Scientist: The surface this nanobody covers is a mostly helical patch on a bacterial stress-response A/B barrel domain-containing protein, with aromatic, aliphatic and charged side chains close together.

The target sequence is: MFRHVVMFWWKPGVSDAQIAAVSTGLASLPGQIGEIQRYEHGSDLGVGGDNADYVLLADFKNFDEWHIYATHEAHVEVLETSIRPILERIERIQYDVT

The starting nanobody is: QVQLVESGGGLVQAGGSLRLSCAASRSISTSKVLGWYRQAPGKQRELVADIYKGGRAYYADSVKGRFTIARDNAKNTAYLQMNSLKPEDTAVYYCNAYSEDGLEPELWGQGTQVTVSS

Folding the sequences together gives this model.
């Protein structure tokens, strides 16, 4: 299993409504992109002081299916309309899970 | 101002090989993904292959097993080795560079013609 993990940091002053739009957009993607095997996301709980603000965890069969997701029009639409306008920092990792 | 310059195109017999090169005019340390697209007359531009900074590559189904993409990060250059060429591979081939986060402009080369004769 190819696992893709993304951590987001939002700009100062981002509203709860703007974060809710991110969650709604991401939640719509498994119904549109058949390559998605696991798709989990949500806001940080605030336990740590220097944590990311939001996380996405996604699983795919392999790199090629992740690439289909990464370049998919529905995914790009969510990035452009909901995420990028409020995004300050993003960090990514991919690794294999047995 | 960064420019992408393609080279290595030309006319080749079916079953032959060509190697395309794409060089950046200067460092493109902000570009994370290098790729090759092609456009045949009357068709839409399509992705052929791209390669990530760490060396992972994606290939369109139509070229898997025949084409190999490689990158030299020190030279800011991408290569496309095209083997077992078919007349269907005839197109203008474009080099492309983009960042995964979309925070920087996508870069395109001017294109190089590849013609595969039967």
């Amino acid at each position: 299993m190819f696992r893709h993990v993304v951590m987001f940091w939002w700009k100062p002053g981002v509203s709860d409504a703007q974060i809710a739009a991110v969650s709604t957009g991401l939640a719509s993607l498994p119904g549109q992109i058949g390559e998605i095997q696991r798709y989990e996301h949500g806001s940080d709980l605030g336990v740590g002081g220097d944590n990311a603000d939001y996380v996405l965890l996604a699983d795919f069969k392999n790199f090629d299916e992740w690439h289909i997701y990464a370049t998919h029009e529905a995914h790009v639409e969510v990035l452009e309309t909901s995420i990028r306008p409020i995004l300050e920092r993003i960090e990514r990792i991919q690794y294999d899970v047995t | 101002q960064v420019q992408l310059v393609e080279s290595g195109g030309g006319l080749v017999q079916a079953g032959g090989s060509l190697r395309l090169s794409c060089a950046a005019s200067r460092s493109i340390s902000t570009s994370k993904v290098l790729g090759w697209y092609r456009q045949a007359p009357g068709k839409q531009r399509e992705l052929v292959a791209d390669i990530y900074k760490g060396g992972r590559a994606y290939y369109a189904d139509s070229v898997k097993g025949r084409f190999t993409i490689a990158r030299d990060n020190a030279k800011n250059t991408a290569y496309l080795q095209m083997n077992s060429l078919k007349p269907e591979d005839t197109a203008v081939y474009y080099c492309n560079a983009y960042s995964e986060d979309g925070l920087e402009p996508e870069l395109w080369g001017q294109g190089t013609q590849v013609t595969v004769s039967s």

How do the two meet?

Colleague: Every structure and every shift in binding here comes from computation, not measurement. Numbering runs sequentially along each chain, without an antibody scheme. In the binder's CDR2, D50 hydrogen bonds to target H67, Y52 lies against target F63, W66 and H67, R56 rests on target F63, and Y58 covers target F63, D64 and H67. Framework K64 forms a salt bridge with target D64, and D101 in CDR3 touches target I90.

Scientist: What does Y52R do in the binder's CDR2?

Colleague: This mutant is predicted to bind far worse than the starting design, our reference until something ranks higher. Tyrosine meets three target rings, F63, W66 and H67, whereas with arginine the nanobody cannot be placed reliably. A flexible, charged side chain is probably a poor substitute in that aromatic cluster.

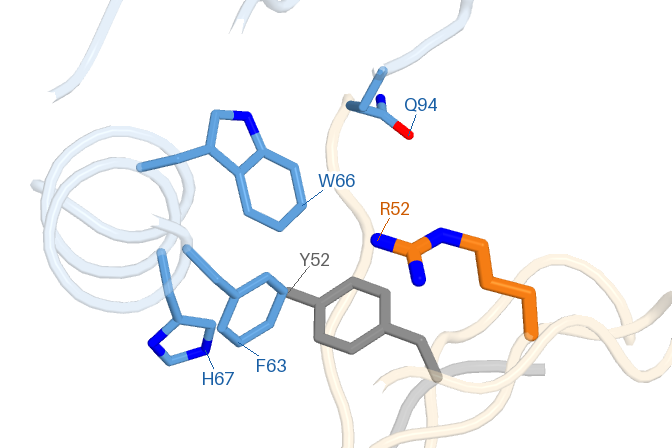
Y52R near target F63, W66, H67 and Q94, with the old side chain gray, the new one orange and target residues blue. In every panel, a dashed line is a polar contact in that particular model; the text follows the consensus of the predictions, so the two can differ.

Scientist: And Y52N, at the same position?

Colleague: Computed binding goes down sharply, and no dependable bound arrangement emerges. Asparagine is neutral, so charge alone cannot explain both losses. It is likely too short and polar to cover the target's three rings. Y52 stays.

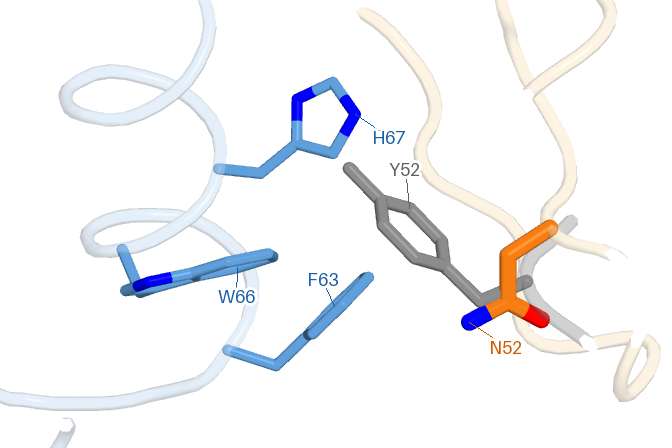
Y52N beside target F63, W66 and H67.

Scientist: What about E100Q in CDR3?

Colleague: Predicted binding is essentially unchanged. The glutamate only grazes target W66 and R92, and the glutamine mutant makes a backbone hydrogen bond to R92. That bond brings no evident net benefit, so the reference keeps E100.

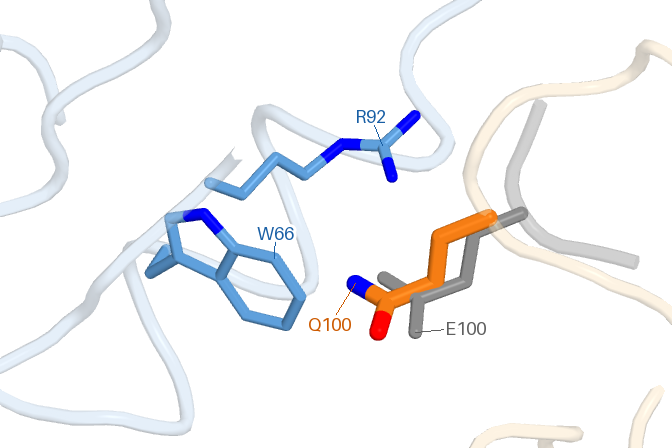
E100Q with target W66 and R92.

Scientist: How does G102Y, in the same loop, fare?

Colleague: It is predicted to bind better and becomes the reference. Glycine hardly reaches target R84, while tyrosine packs against target L79 and has a backbone hydrogen bond to R84. The ring plausibly covers hydrophobic surface that glycine, lacking a side chain, leaves exposed.

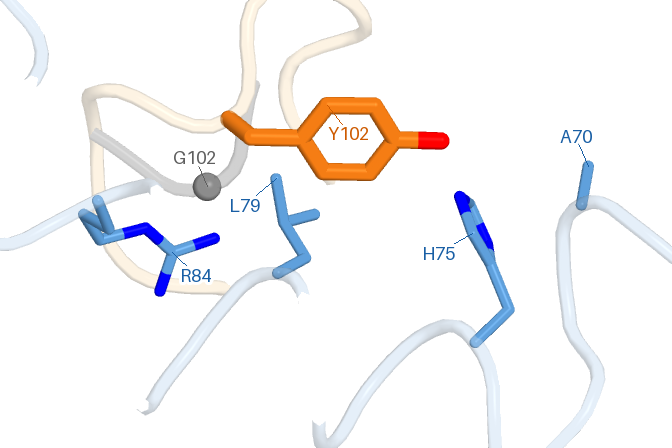
G102Y among target A70, H75, L79 and R84.

Scientist: With Y102 in place, what happens with A57L in CDR2?

Colleague: The mutant ranks far lower and is dropped. Alanine has only glancing contact with target F63 and D64, yet leucine leaves the complex without a trustworthy placement. Extra bulk might disturb the loop, but the contacts do not establish that.

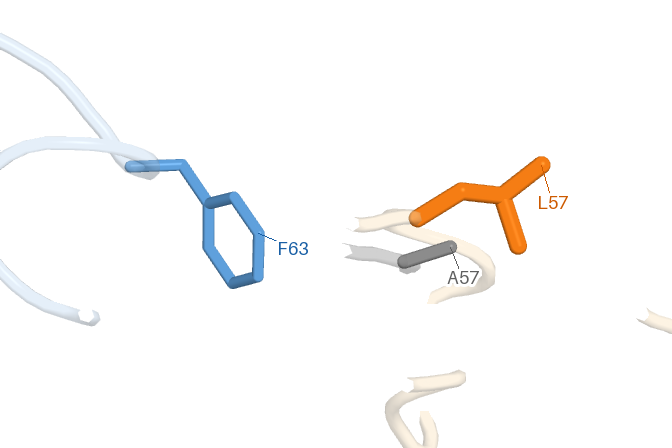
A57L next to target F63.

Scientist: And Y58N, one residue along?

Colleague: Predicted binding is much weaker. In the reference, Y58 lies across target D64, H67 and I68, and with asparagine the docking is uncertain. A small polar amide may suit that stretch of helix poorly, and the tyrosine is kept.

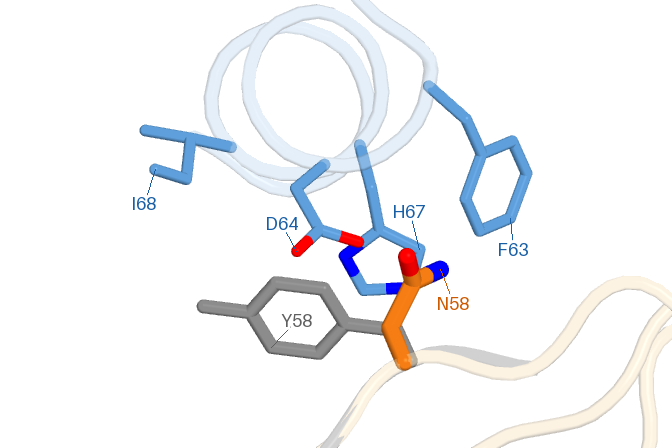
Y58N laid onto the earlier design's pose, with target F63, D64, H67 and I68.

Scientist: What does D50Q do in CDR2?

Colleague: Computed binding falls steeply. Aspartate both touches target H67 and hydrogen bonds to it, while the glutamine mutant has no convincing bound position. A short carboxylate seems well matched to that histidine, though length and charge change together here, so either could matter. D50 stays.

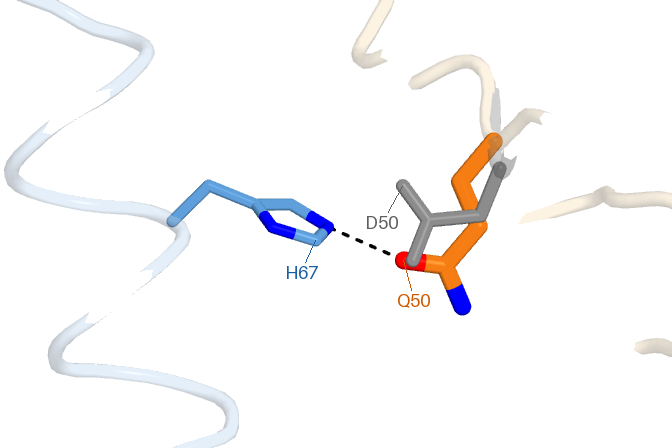
D50Q beside target H67.

Scientist: How about R56W, also in CDR2?

Colleague: This mutant ranks higher, so the reference now carries W56 and Y102. Both arginine and tryptophan rest against target F63. With the partner unchanged, the likely gain is in the quality of the contact, since a broad indole offers a phenyl ring more rigid, nonpolar surface.

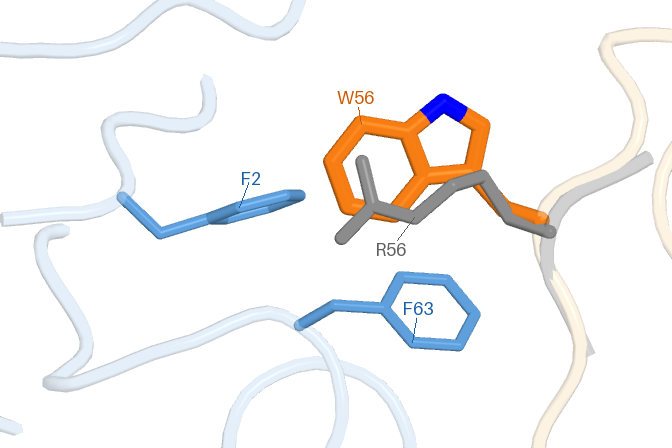
R56W with target F2 and F63.

Scientist: What does the binder's Y58A do on that background?

Colleague: It ranks about level with the reference and is not adopted. Tyrosine here contacts target D64 and H67, and alanine keeps only H67. The ring therefore looks dispensable, which suggests that asparagine's problem is more than lost size, although the backgrounds differ.

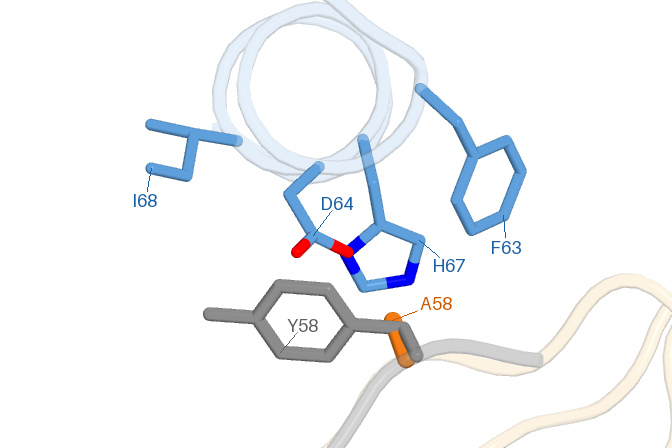
Y58A facing target F63, D64, H67 and I68.

Scientist: And a positive charge there, Y58K?

Colleague: It is predicted to bind far worse. Tyrosine's contacts with target D64 and H67 give way to a complex that cannot be modelled with confidence. One might expect lysine to pair with target D64, but a nearby opposite charge is no guarantee of a gain.

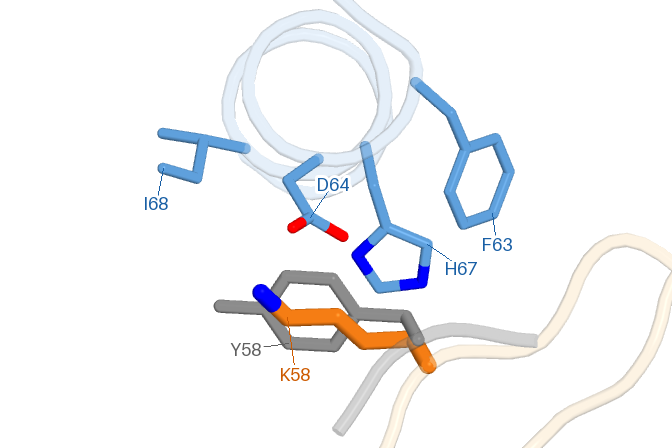
Y58K near target F63, D64, H67 and I68.

Scientist: What about E100Q now that the binder has W56 and Y102?

Colleague: Computed binding again holds roughly steady. E100 now packs against target R92, whereas glutamine just brushes R92 and W66. Elsewhere, binder D101 gains a salt bridge to target R92, and binder Y102 gains contact with target V76. These shifts may offset each other, and the reference is unchanged.

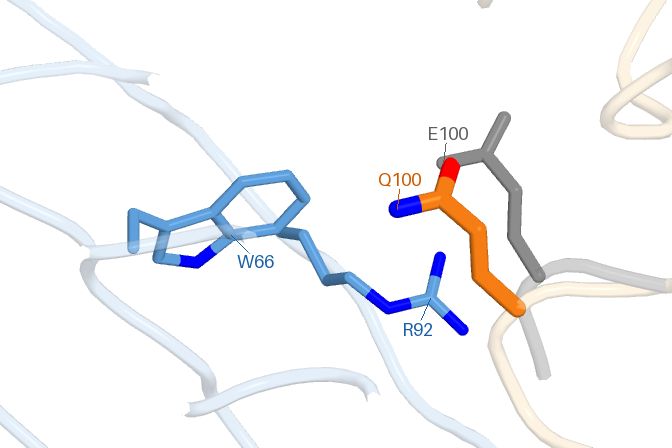
E100Q alongside target W66 and R92.

Scientist: Back in CDR2, how does Y58R compare?

Colleague: Predicted binding is far weaker than the reference's. No reliable arrangement replaces tyrosine's packing on target D64 and H67. As with lysine, a long cationic side chain appears ill suited to this spot.

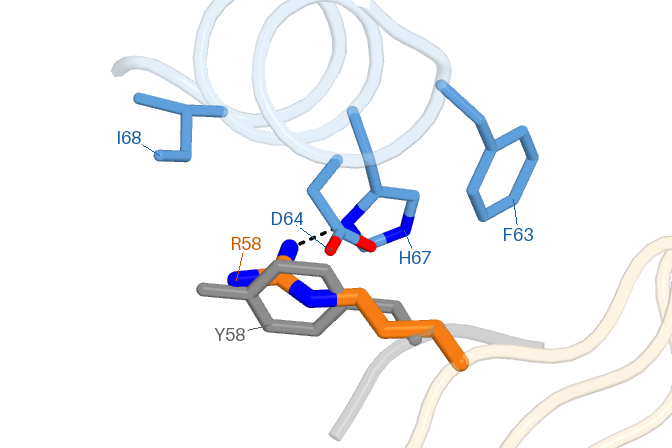
Y58R with target F63, D64, H67 and I68.

Scientist: And the opposite charge, Y58D?

Colleague: That also ranks far lower, with no credible placement against target D64 and H67. Repulsion from D64 could contribute, but cannot account for lysine, arginine or asparagine. A broader inference is that polar groups here give up water without finding adequate partners.

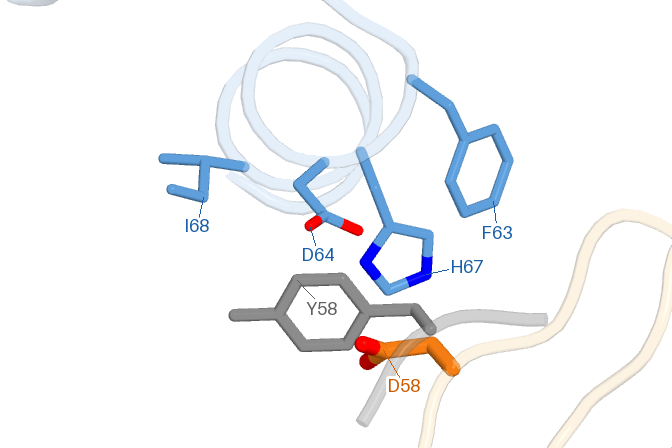
Y58D beside target F63, D64, H67 and I68.

Scientist: What does the binder's Y52L do?

Colleague: Computed binding goes down, so Y52 is retained. Leucine still meets target F63 and W66 but loses H67. The penalty is milder than arginine or asparagine incurs on the starting design, suggesting that hydrophobic bulk does part of the job while tyrosine's ring spans all three partners.

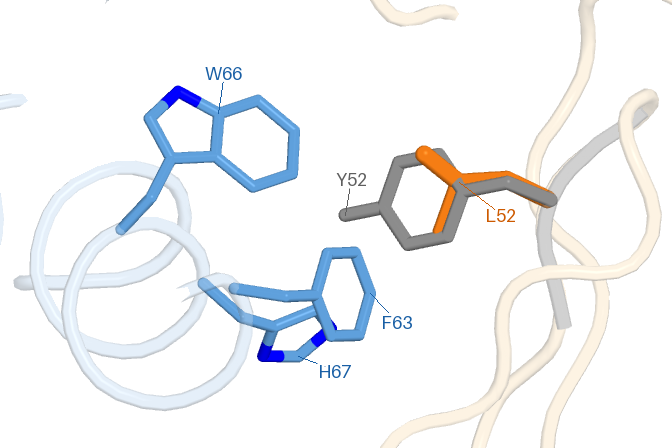
Y52L among target F63, W66 and H67.

Scientist: How does Y58S fare?

Colleague: This mutant is predicted to bind worse. Serine touches target H67 and adds a hydrogen bond to it, but loses target D64. Alanine loses that same contact at no clear cost, so the hydroxyl may be the liability, its new bond failing to repay the loss of water. Y58 stays.

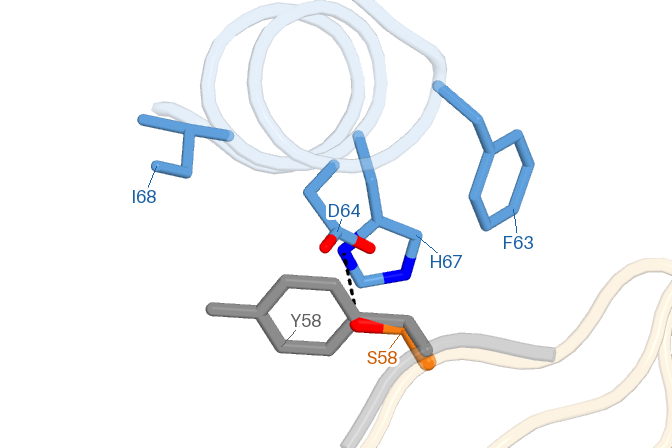
Y58S near target F63, D64, H67 and I68.

Scientist: What about A57L with W56 as its neighbour in the binder?

Colleague: It ranks lower, though less drastically than before. Leucine, like alanine, scarcely reaches target F63 and D64, and binder W56 picks up contact with target F2. These contacts do not explain the decline, but both backgrounds favor alanine.

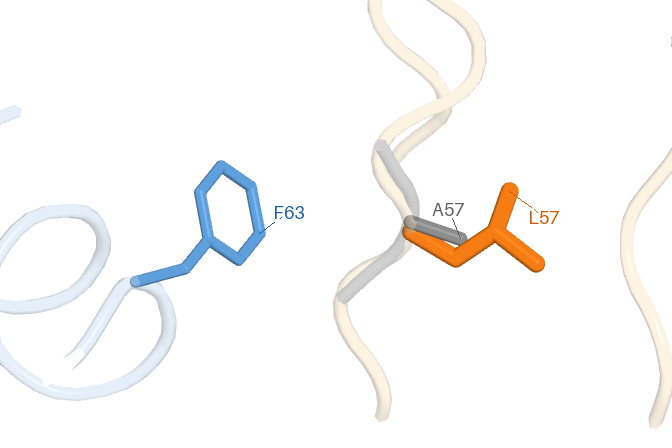
A57L shown with target F63.

Scientist: And Y98R in CDR3?

Colleague: Predicted binding is stronger, and this mutant becomes the reference. Tyrosine only skims target T71, and arginine only skims T71 and H67. The clearer changes lie elsewhere: binder D101 gains a salt bridge to target R92, and binder Y102 trades target L79 for V76. The benefit may be indirect, through the seating of the loop, though E100Q gains the same two contacts without ranking higher, so they cannot be the whole explanation.

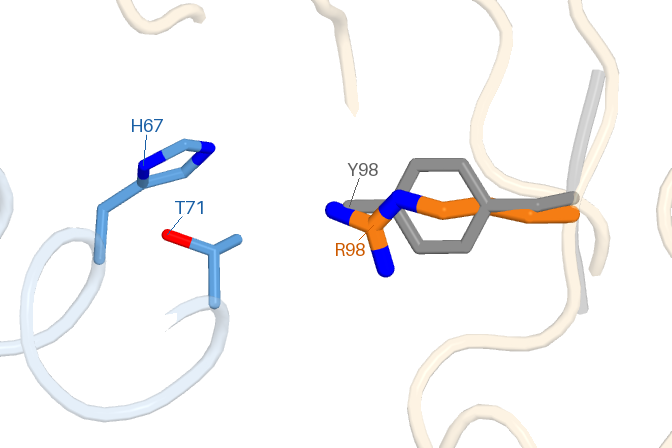
Y98R beside target H67 and T71.

Scientist: What does W56E do in CDR2?

Colleague: Computed binding goes down, and W56 is kept. Glutamate still lies against target F63, as arginine and tryptophan do. Both charged residues rank below tryptophan, which fits the idea that this phenylalanine prefers a broad, nonpolar partner.

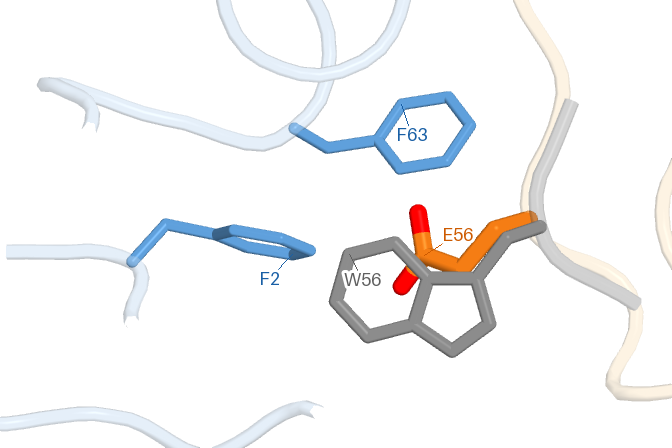
W56E with target F2 and F63.

Scientist: Which design is best overall?

Colleague: The one combining G102Y, R56W and Y98R, which is predicted to bind far better than the start and has a confidently modelled interface.

Its sequence is: QVQLVESGGGLVQAGGSLRLSCAASRSISTSKVLGWYRQAPGKQRELVADIYKGGWAYYADSVKGRFTIARDNAKNTAYLQMNSLKPEDTAVYYCNARSEDYLEPELWGQGTQVTVSS

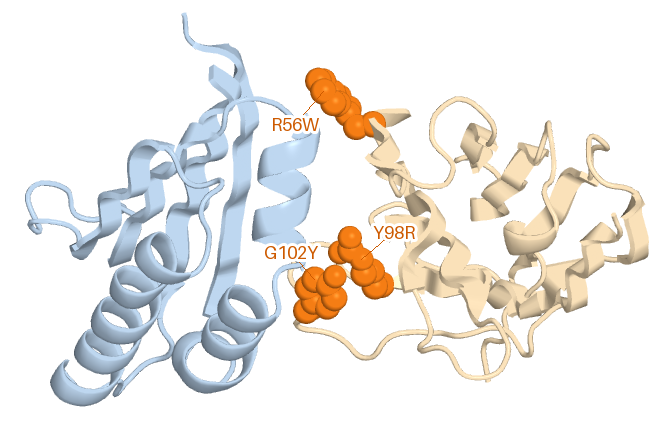
The whole final complex, with the target pale blue, the binder pale orange and the side chains from R56W, Y98R and G102Y as orange spheres.

Scientist: So what does this target want from a binder?

Colleague: The predictions favor a CDR2 built around the target's rings: tyrosine at 52 across F63, W66 and H67, tryptophan at 56 on F63, and aspartate at 50 hydrogen bonding to H67. Binder Y58 covers target D64, H67 and I68, though alanine does about as well, and framework K64 pairs with target D64.

In CDR3 they favor arginine at 98 and tyrosine at 102. In the final model, binder Y102 lies on target T71 and V76, binder L103 meets target L79 and R84, and binder E100 and D101 both form salt bridges with target R92, although removing E100's charge makes little difference in earlier backgrounds.

They disfavor giving up the ring at binder position 52, charged side chains at 56, polar or charged replacements at 58, glutamine at 50 and leucine at 57. On this surface, an added hydrogen bond or a nearby opposite charge is a less dependable route to stronger predicted binding than a well-placed aromatic ring.